The target was an isochorismatase-like domain-containing protein from Actinomycetes.

Target sequence: MELDPRTTATVAVHCQGDIVGPAGAFADFFHQQIVERNVLAQVGAVNDAVRGAGGTVVYTRVAWKPDFSDLEANSPLLQIVAQSGCLKEGSELADIVDALAPRSNDLVVTHQRIGGFADSELDATLRSKGISTLIFTGVATNASVEGTARVASDLGYRVIVVADACSAATAEAHEASINSLSLFAEIATVADIQAALHVPVGESA

Starting minibinder: SRRIEVDDEWRNSFEFFLPMIQARRAAREFGLKEIYRMTGKELAEALVRLMEEEGLTAEEAGERLIELVKRRQ

The two are predicted to dock like this:
């Protein structure tokens, strides 16, 4: 595959303590697959490859006011959040995990839905940087990753999903989501991304 | 013989999300050692057992488990 880093962003979805951390509210559901698939290291490898090639690194982060006044619990998943009291702005577990800490030039887009585009600055931010290709990583494959990737496709982005840098609650849920996403996105591995972002030989200072 | 479902199916079922999250929260708040020492699988199995034996929903089983463990401690 070919990638132009000037028009490419990676979007790391919901790598927050409550979702991907061992002490998070969702740990019983997501943490086993994250460990087994080494997802945080794989996300980090994609971020490093994109950043090193001069591309854009974006994190989507879901968080609500501590009183949940900005939470519209219109779905079963958001009703669970409202009742569990997780992902509150200002709490440590609402932050991106230390293993994936954003760097000074990285972008963090905070939103209040399941997918990262709805009622957020994500599309405007990406367009302002001339981005036309999005590389998705993160958790969960069949929820926030899939939902954000499908909207990205409808918005006209070239969409790539890095299957070995995503996980769901089970391998089965993950694979079903990847199969569905293959209708709308190129399915890649971390190795594919690293190879595609290799600089040409002879471009030295 | 009666069998309790013990595979990973509970991880994909929304009915287990809230009662398990709330059980963990209660364990931290009230020092419920029996619950916070359980693996996720053990906690799901405990809920399924209560659902089957007492005819409860997963949410009701979560509340019931918290009540039972509180009384033992």
């Amino acid at each position: 595959m070919e990638l132009d880093p000037r028009t490419t962003a990676t979007v790391a979805v919901h790598c927050q303590g409550d979702i991907v951390g061992p002490a998070g509210a969702f740990a019983d559901f997501f943490h086993q697959q994250i460990v087994e698939r080494n997802v945080l290291a794989q996300v980090g490898a994609v971020n490093d490859a994109v950043r090193g090639a001069g591309g854009t690194v974006v994190y989507t982060r879901v968080a609500w006011k501590p009183d949940f006044s900005d939470l519209e619990a219109n779905s079963p998943l958001l009703q669970i959040v409202a009742q569990s009291g997780c992902l509150k702005e200002g709490s440590e577990l609402a932050d991106i995990v230390d293993a994936l800490a954003p760097r000074s030039n990285d972008l963090v887009v905070t939103h209040q839905r399941i997918g990262g585009f709805a009622d957020s600055e994500l599309d405007a931010t990406l367009r302002s940087k001339g981005i036309s290709t999005l590389i998705f990583t993160g958790v969960a494959t069949n929820a926030s990753v899939e939902g954000t990737a499908r909207v990205a496709s409808d918005l006209g982005y070239r969409v790539i999903v890095v299957a070995d840098a995503c996980s769901a609650a089970t391998a089965e849920a993950h694979e079903a989501s990847i199969n569905s996403l293959s209708l709308f996105a190129e399915i890649a591995t971390v190795a594919d991304i690293q190879a595609a972002l290799h600089v040409p030989v002879g471009e030295s200072a | 013989s009666r069998r309790i479902e013990v595979d990973d199916e509970w991880r994909n079922s929304f009915e287990f999300f809230l009662p398990m999250i709330q059980a963990r929260r209660a364990a931290r708040e009230f020092g419920l050692k029996e619950i916070y020492r359980m693996t996720g699988k053990e906690l799901a199995e405990a809920l399924v057992r209560l659902m089957e034996e007492e005819g409860l929903t997963a949410e009701e089983a979560g509340e019931r488990l918290i009540e039972l463990v509180k009384r033992r401690q």

Every structure, gain, loss and neutral effect described here is a computational estimate, not a measurement.

The R24K/R25K mutant, set against the starting design, was predicted to be a much weaker binder. In the binder's first helix, Arg24 had formed a salt bridge with target Asp28, and Arg25 a hydrogen bond to the backbone of target Ser84. The lysines kept both interactions. Binder Asn12 stopped packing against target Thr170 and two hydrophobic contacts appeared elsewhere, changes that did not explain so large a loss. The starting design remained the parent.

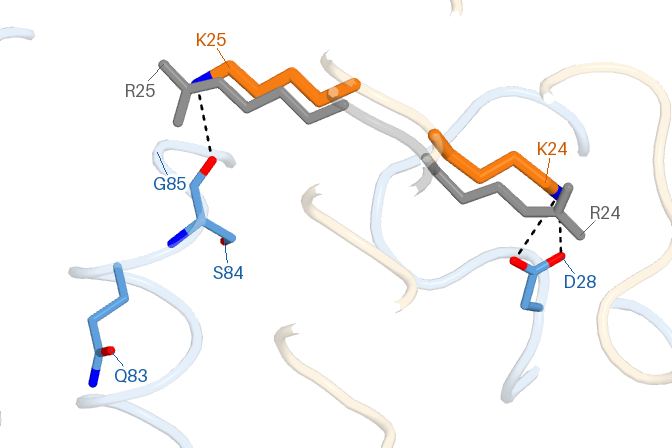
R24K and R25K near target Asp28 and Ser84, with old side chains gray, new ones orange and target residues blue. Dashes in these pictures mark polar contacts in a single prediction; a bond that most other predictions lack is treated as absent in the text.

F17M, compared with the parent, was predicted to enhance affinity. Phe17, in the binder's first helix, had rested against target Phe26, Phe29 and Ile80, and methionine retained the latter two. Its flexible side chain may have fitted this hydrophobic patch more easily than a rigid ring. This mutant became the parent.

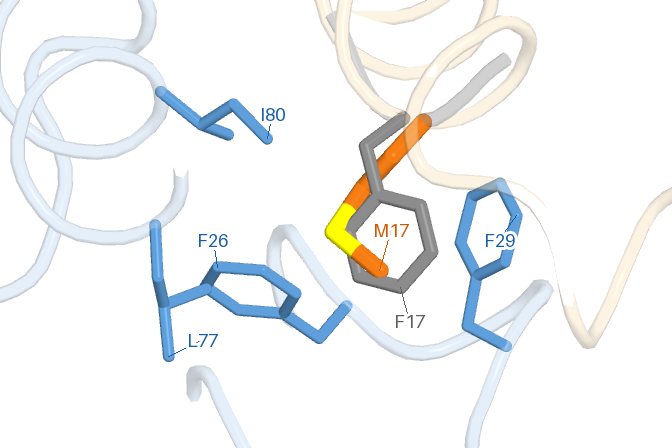
F17M among target Phe26, Phe29, Leu77 and Ile80.

Incorporating E5V, E9N and R11P into the binder's N-terminal loop reduced the computed affinity. Position 5 made no lasting contact either way, while Asn9 newly grazed target Thr170 and Glu172. Binder Arg11 had hydrogen-bonded to target Gln32 and leaned on Ala169; proline gave up the bond and lay against Phe29, Ala169 and Thr170. The loss could not be assigned to one replacement, and the parent was kept.

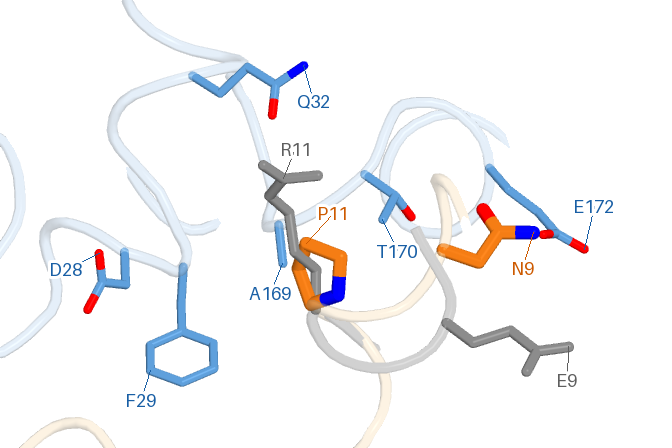
R11P and E9N near target Phe29, Gln32, Ala169, Thr170 and Glu172.

The D8E/Y36R mutant was modelled as roughly equivalent to the parent. Binder loop position 8 only brushed target Thr170 with either acid, and position 36, in the second helix, made no stable contact as tyrosine or arginine. Such peripheral positions probably had little influence, and neither replacement was carried forward.

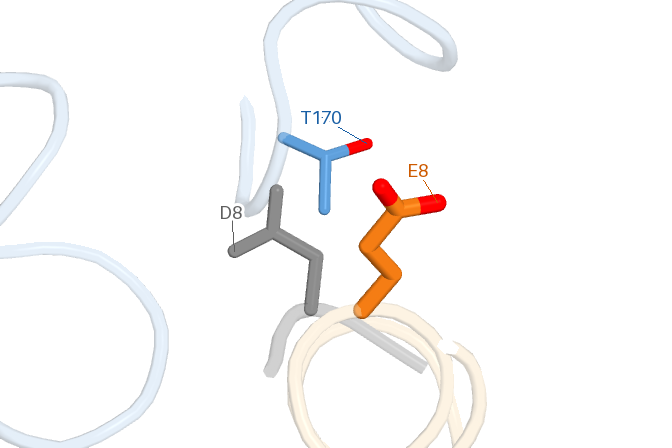
D8E beside target Thr170.

R11W, L18F and R28P together were predicted to reduce affinity sharply. In the parent, binder Arg11 had engaged target Gln32 and Ala169, Leu18 had lain against target Gln83, and Arg28 had just reached target Ala23. The mutant could not be placed reliably on the target. Larger rings might have crowded the interface, or proline might have disrupted the first helix, but neither idea was tested alone. The mutant was discarded.

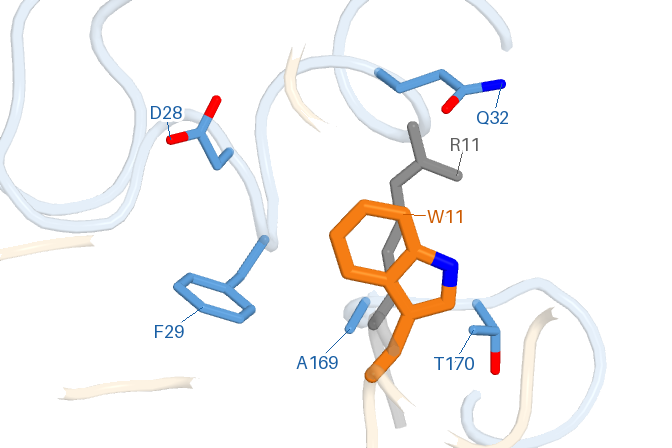
R11W with target Phe29, Gln32, Ala169 and Thr170.

Incorporating M20W and L43F also greatly lowered the expected affinity. Binder Met20 had nestled against target Asp28 and Phe29, while Leu43, in the third helix, had skimmed Asp28. No dependable complex emerged, possibly because the aromatic side chains needed more room than this site offered. The parent stood.

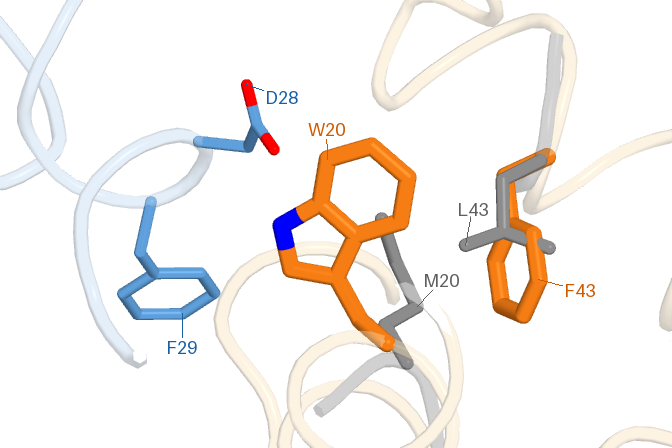
M20W and L43F near target Asp28 and Phe29.

The R11Y/N12A/L18Y mutant was computed to be a far weaker binder than the parent. Binder Tyr11 lost the arginine's contacts, and Ala12 gave up the hydrogen bond and packing that asparagine had made with target Thr170. Binder Trp10 also came away from target Phe29. Although Tyr18 added target Ser84 to its Gln83 contact and small gains appeared elsewhere, the loosened loop probably outweighed them. These replacements were dropped.

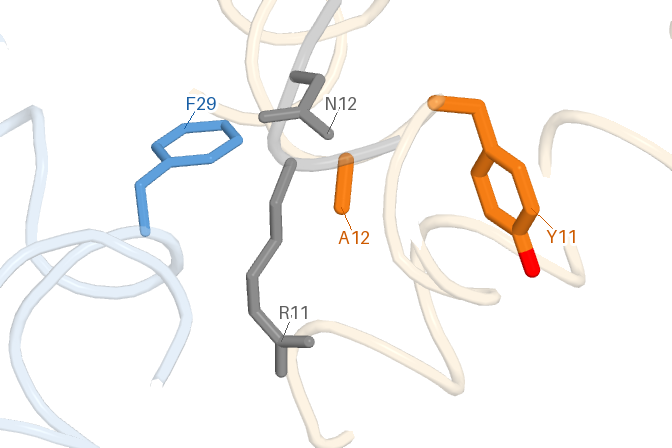
R11Y and N12A near target Phe29, with the old binder laid onto the new pose.

R11S, compared with the parent, was predicted to reduce affinity. Serine lost the hydrogen bond to target Gln32 and made only glancing contact with Phe29, Ala169 and Thr170. A small polar side chain apparently supplied neither the reach of arginine nor enough packing to compensate. The parent was retained.

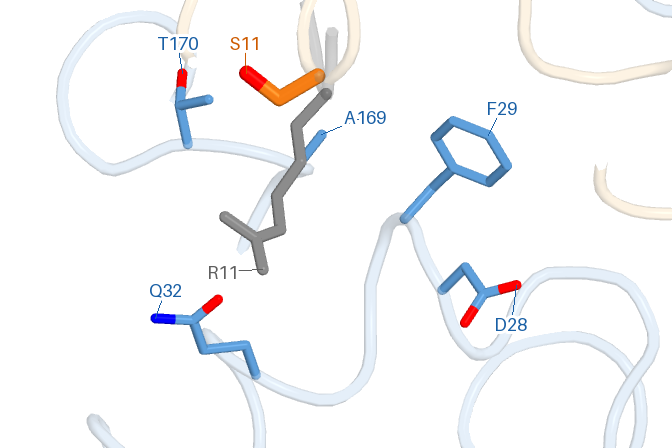
R11S near target Phe29, Gln32, Ala169 and Thr170.

Incorporating L18Q and R24Q cut the modelled affinity severely. The binder exchanged the leucine that had rested on target Gln83 for a polar residue, and lost the charge that had paired with target Asp28. Either change could have weakened the first helix's hold, but the mutant's position was too uncertain to show new contacts. It was set aside.

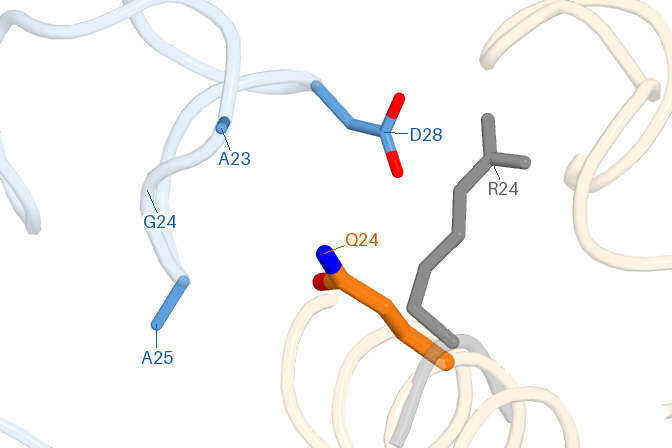
R24Q near target Ala25 and Asp28, with the mutant laid onto the parent's pose.

The E9N/R11P/S13H mutant, set against the parent, was predicted to be a stronger binder. Binder Asn9 again grazed target Thr170 and Glu172, and Pro11 traded the Gln32 hydrogen bond for packing across target Ala169 and Thr170. His13 lightly met target Phe29, where serine had made no steady contact. The earlier mutant with E9N and R11P had carried E5V and lacked S13H, so the worth of that pair seemed to depend on the rest of the loop. This mutant became the parent.

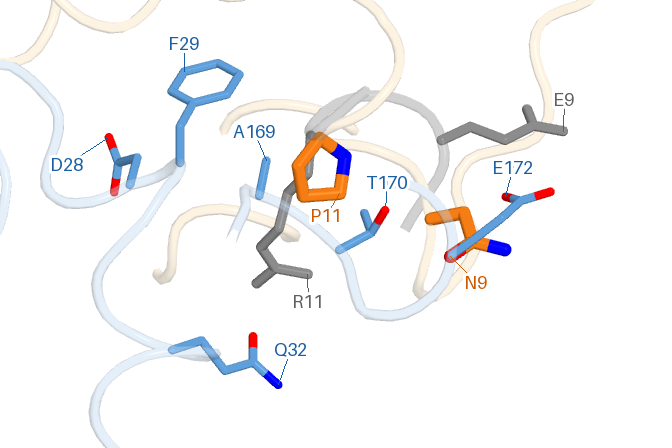
R11P and E9N beside target Gln32, Ala169, Thr170 and Glu172.

F14H with M17G was predicted to reduce affinity markedly. In the parent's first helix, Phe14 had covered target Pro76, Leu77 and Ile80, and Met17 had reached target Phe26, Phe29 and Ile80. Histidine kept only Pro76, glycine scarcely met the surface, and binder Leu18 lost target Ile80 too. Uncovering this hydrophobic patch was the likely cost, perhaps compounded by glycine's poor helix propensity. The parent was unchanged.

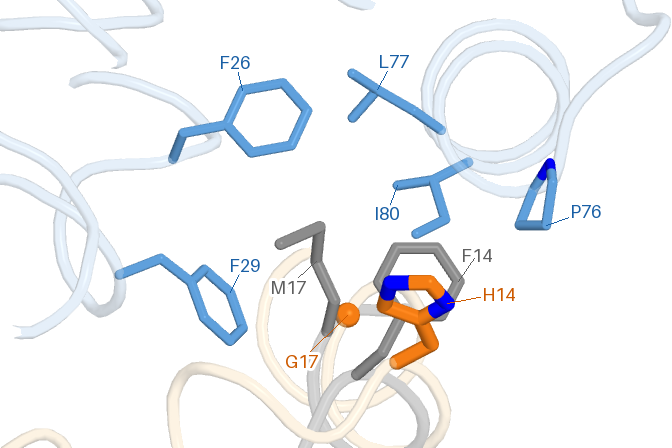
M17G and F14H against target Phe26, Phe29, Pro76, Leu77 and Ile80.

Incorporating N12G and F16L boosted the computed affinity. Binder Gly12 surrendered the hydrogen bond to target Thr170, and Leu16 touched target Phe29 more lightly than phenylalanine had. Binder Pro11, however, now lay against Phe29. Glycine's backbone freedom or the smaller residue at 16 may have let the loop settle closer, though their effects were not separated. This mutant became the parent.

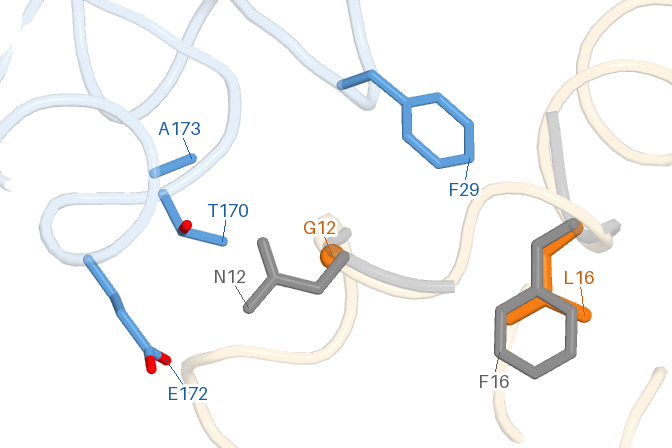
N12G and F16L near target Phe29 and Thr170.

The H13L/L18T/L43R mutant was expected to bind far more weakly than the parent. Binder position 13 still only brushed target Phe29. Thr18 hydrogen-bonded to target Gln83 but lost leucine's contact with Ile80. Binder Arg43 formed a salt bridge with target Asp28, while Arg24 lost its own. Binder Phe14 also left target Leu77, and Met17 left Phe26. The new polar interactions, including two with the target's backbone, apparently did not repay the lost packing, and the parent was kept.

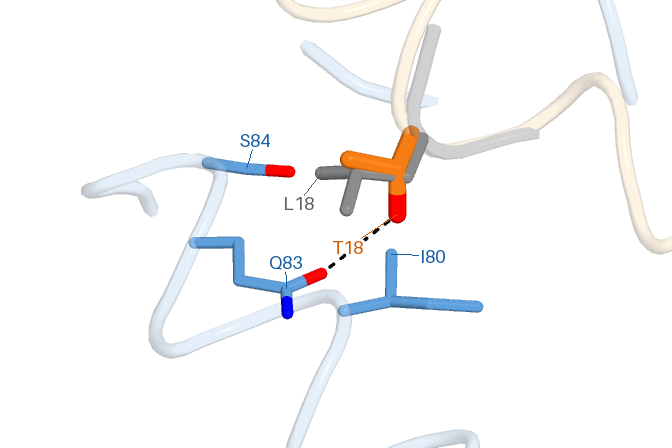
L18T beside target Ile80, Gln83 and Ser84.

L16T, compared with the parent, was predicted to reduce affinity greatly. Both residues made only slight contact with target Phe29, and the one loss was binder Pro11's packing on target Thr170. The contacts explained little; polar, β-branched threonine may have supported the first helix and adjoining loop less well than leucine or phenylalanine. Leu16 stayed.

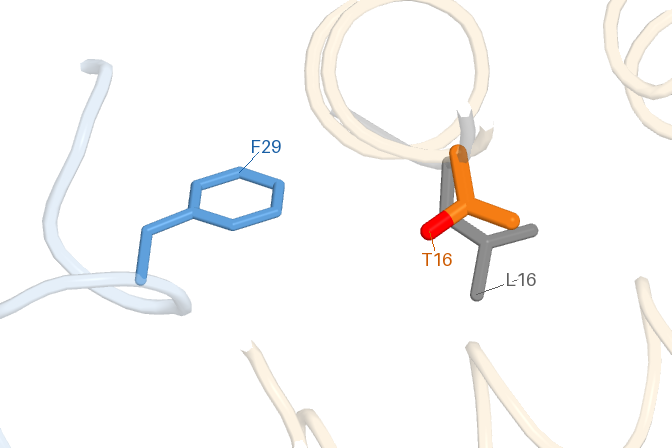
L16T beside target Phe29.

Incorporating F14L and R24A caused a large drop in predicted affinity. Binder Leu14 merely skimmed target Pro76 and Ile80 and missed Leu77, while Ala24 could not form the salt bridge with target Asp28. Binder Trp10 and Met20 also left Asp28, and Ile21 left target Ser84, although Leu18 gained it. Two anchors appeared to have weakened at once, and the mutant was not adopted.

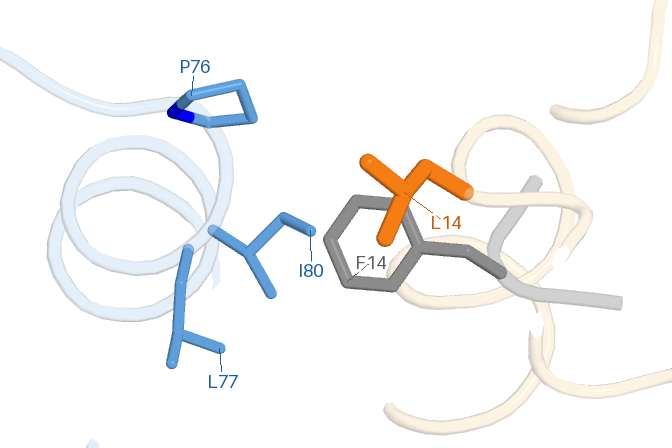
F14L against target Pro76, Leu77 and Ile80.

The best design overall carried E9N, R11P, N12G, S13H, F16L and F17M. It was predicted to bind far better than the starting design, with a confidently modelled interface.

Final minibinder: SRRIEVDDNWPGHFELMLPMIQARRAAREFGLKEIYRMTGKELAEALVRLMEEEGLTAEEAGERLIELVKRRQ

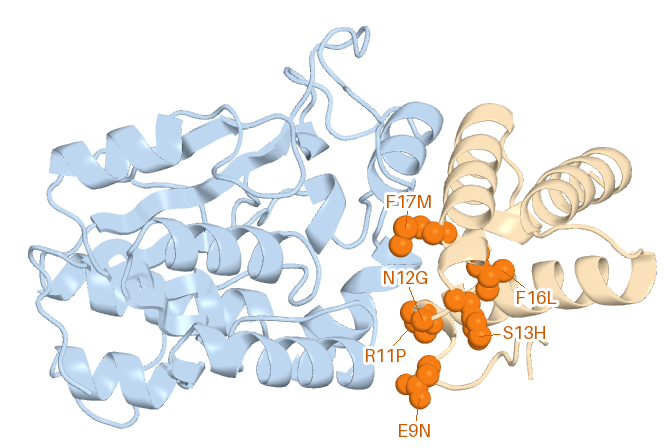
The final complex, with the target pale blue, the binder pale orange and side chains that differ from the start as orange spheres.

The predictions favored a binder whose first helix covered the target's hydrophobic patch: aromatic Phe14 on target Pro76, Leu77 and Ile80, flexible Met17 on Phe26, Phe29 and Ile80, and aliphatic Leu18 on Ile80 and Gln83. Binder Met20 added nonpolar contact with target Asp28 and Phe29, and Ile21 with Ala25, Phe26 and Ser84. Arginines at binder positions 24 and 25 held target Asp28 and the Ser84 backbone. In the binder's loop, Trp10 lay on target Asp28 and Phe29, and Pro11 on Phe29, Ala169 and Thr170, accompanied by Asn9, Gly12, His13 and nearby Leu16.

The clearest things to avoid were serine at binder position 11 and threonine at 16. On the evidence of combined replacements only, the predictions also disfavored smaller or polar residues at 14 and 18, glycine at 17, aromatic rings at 11, 18 and 20, and giving up the arginine pair, even for lysines.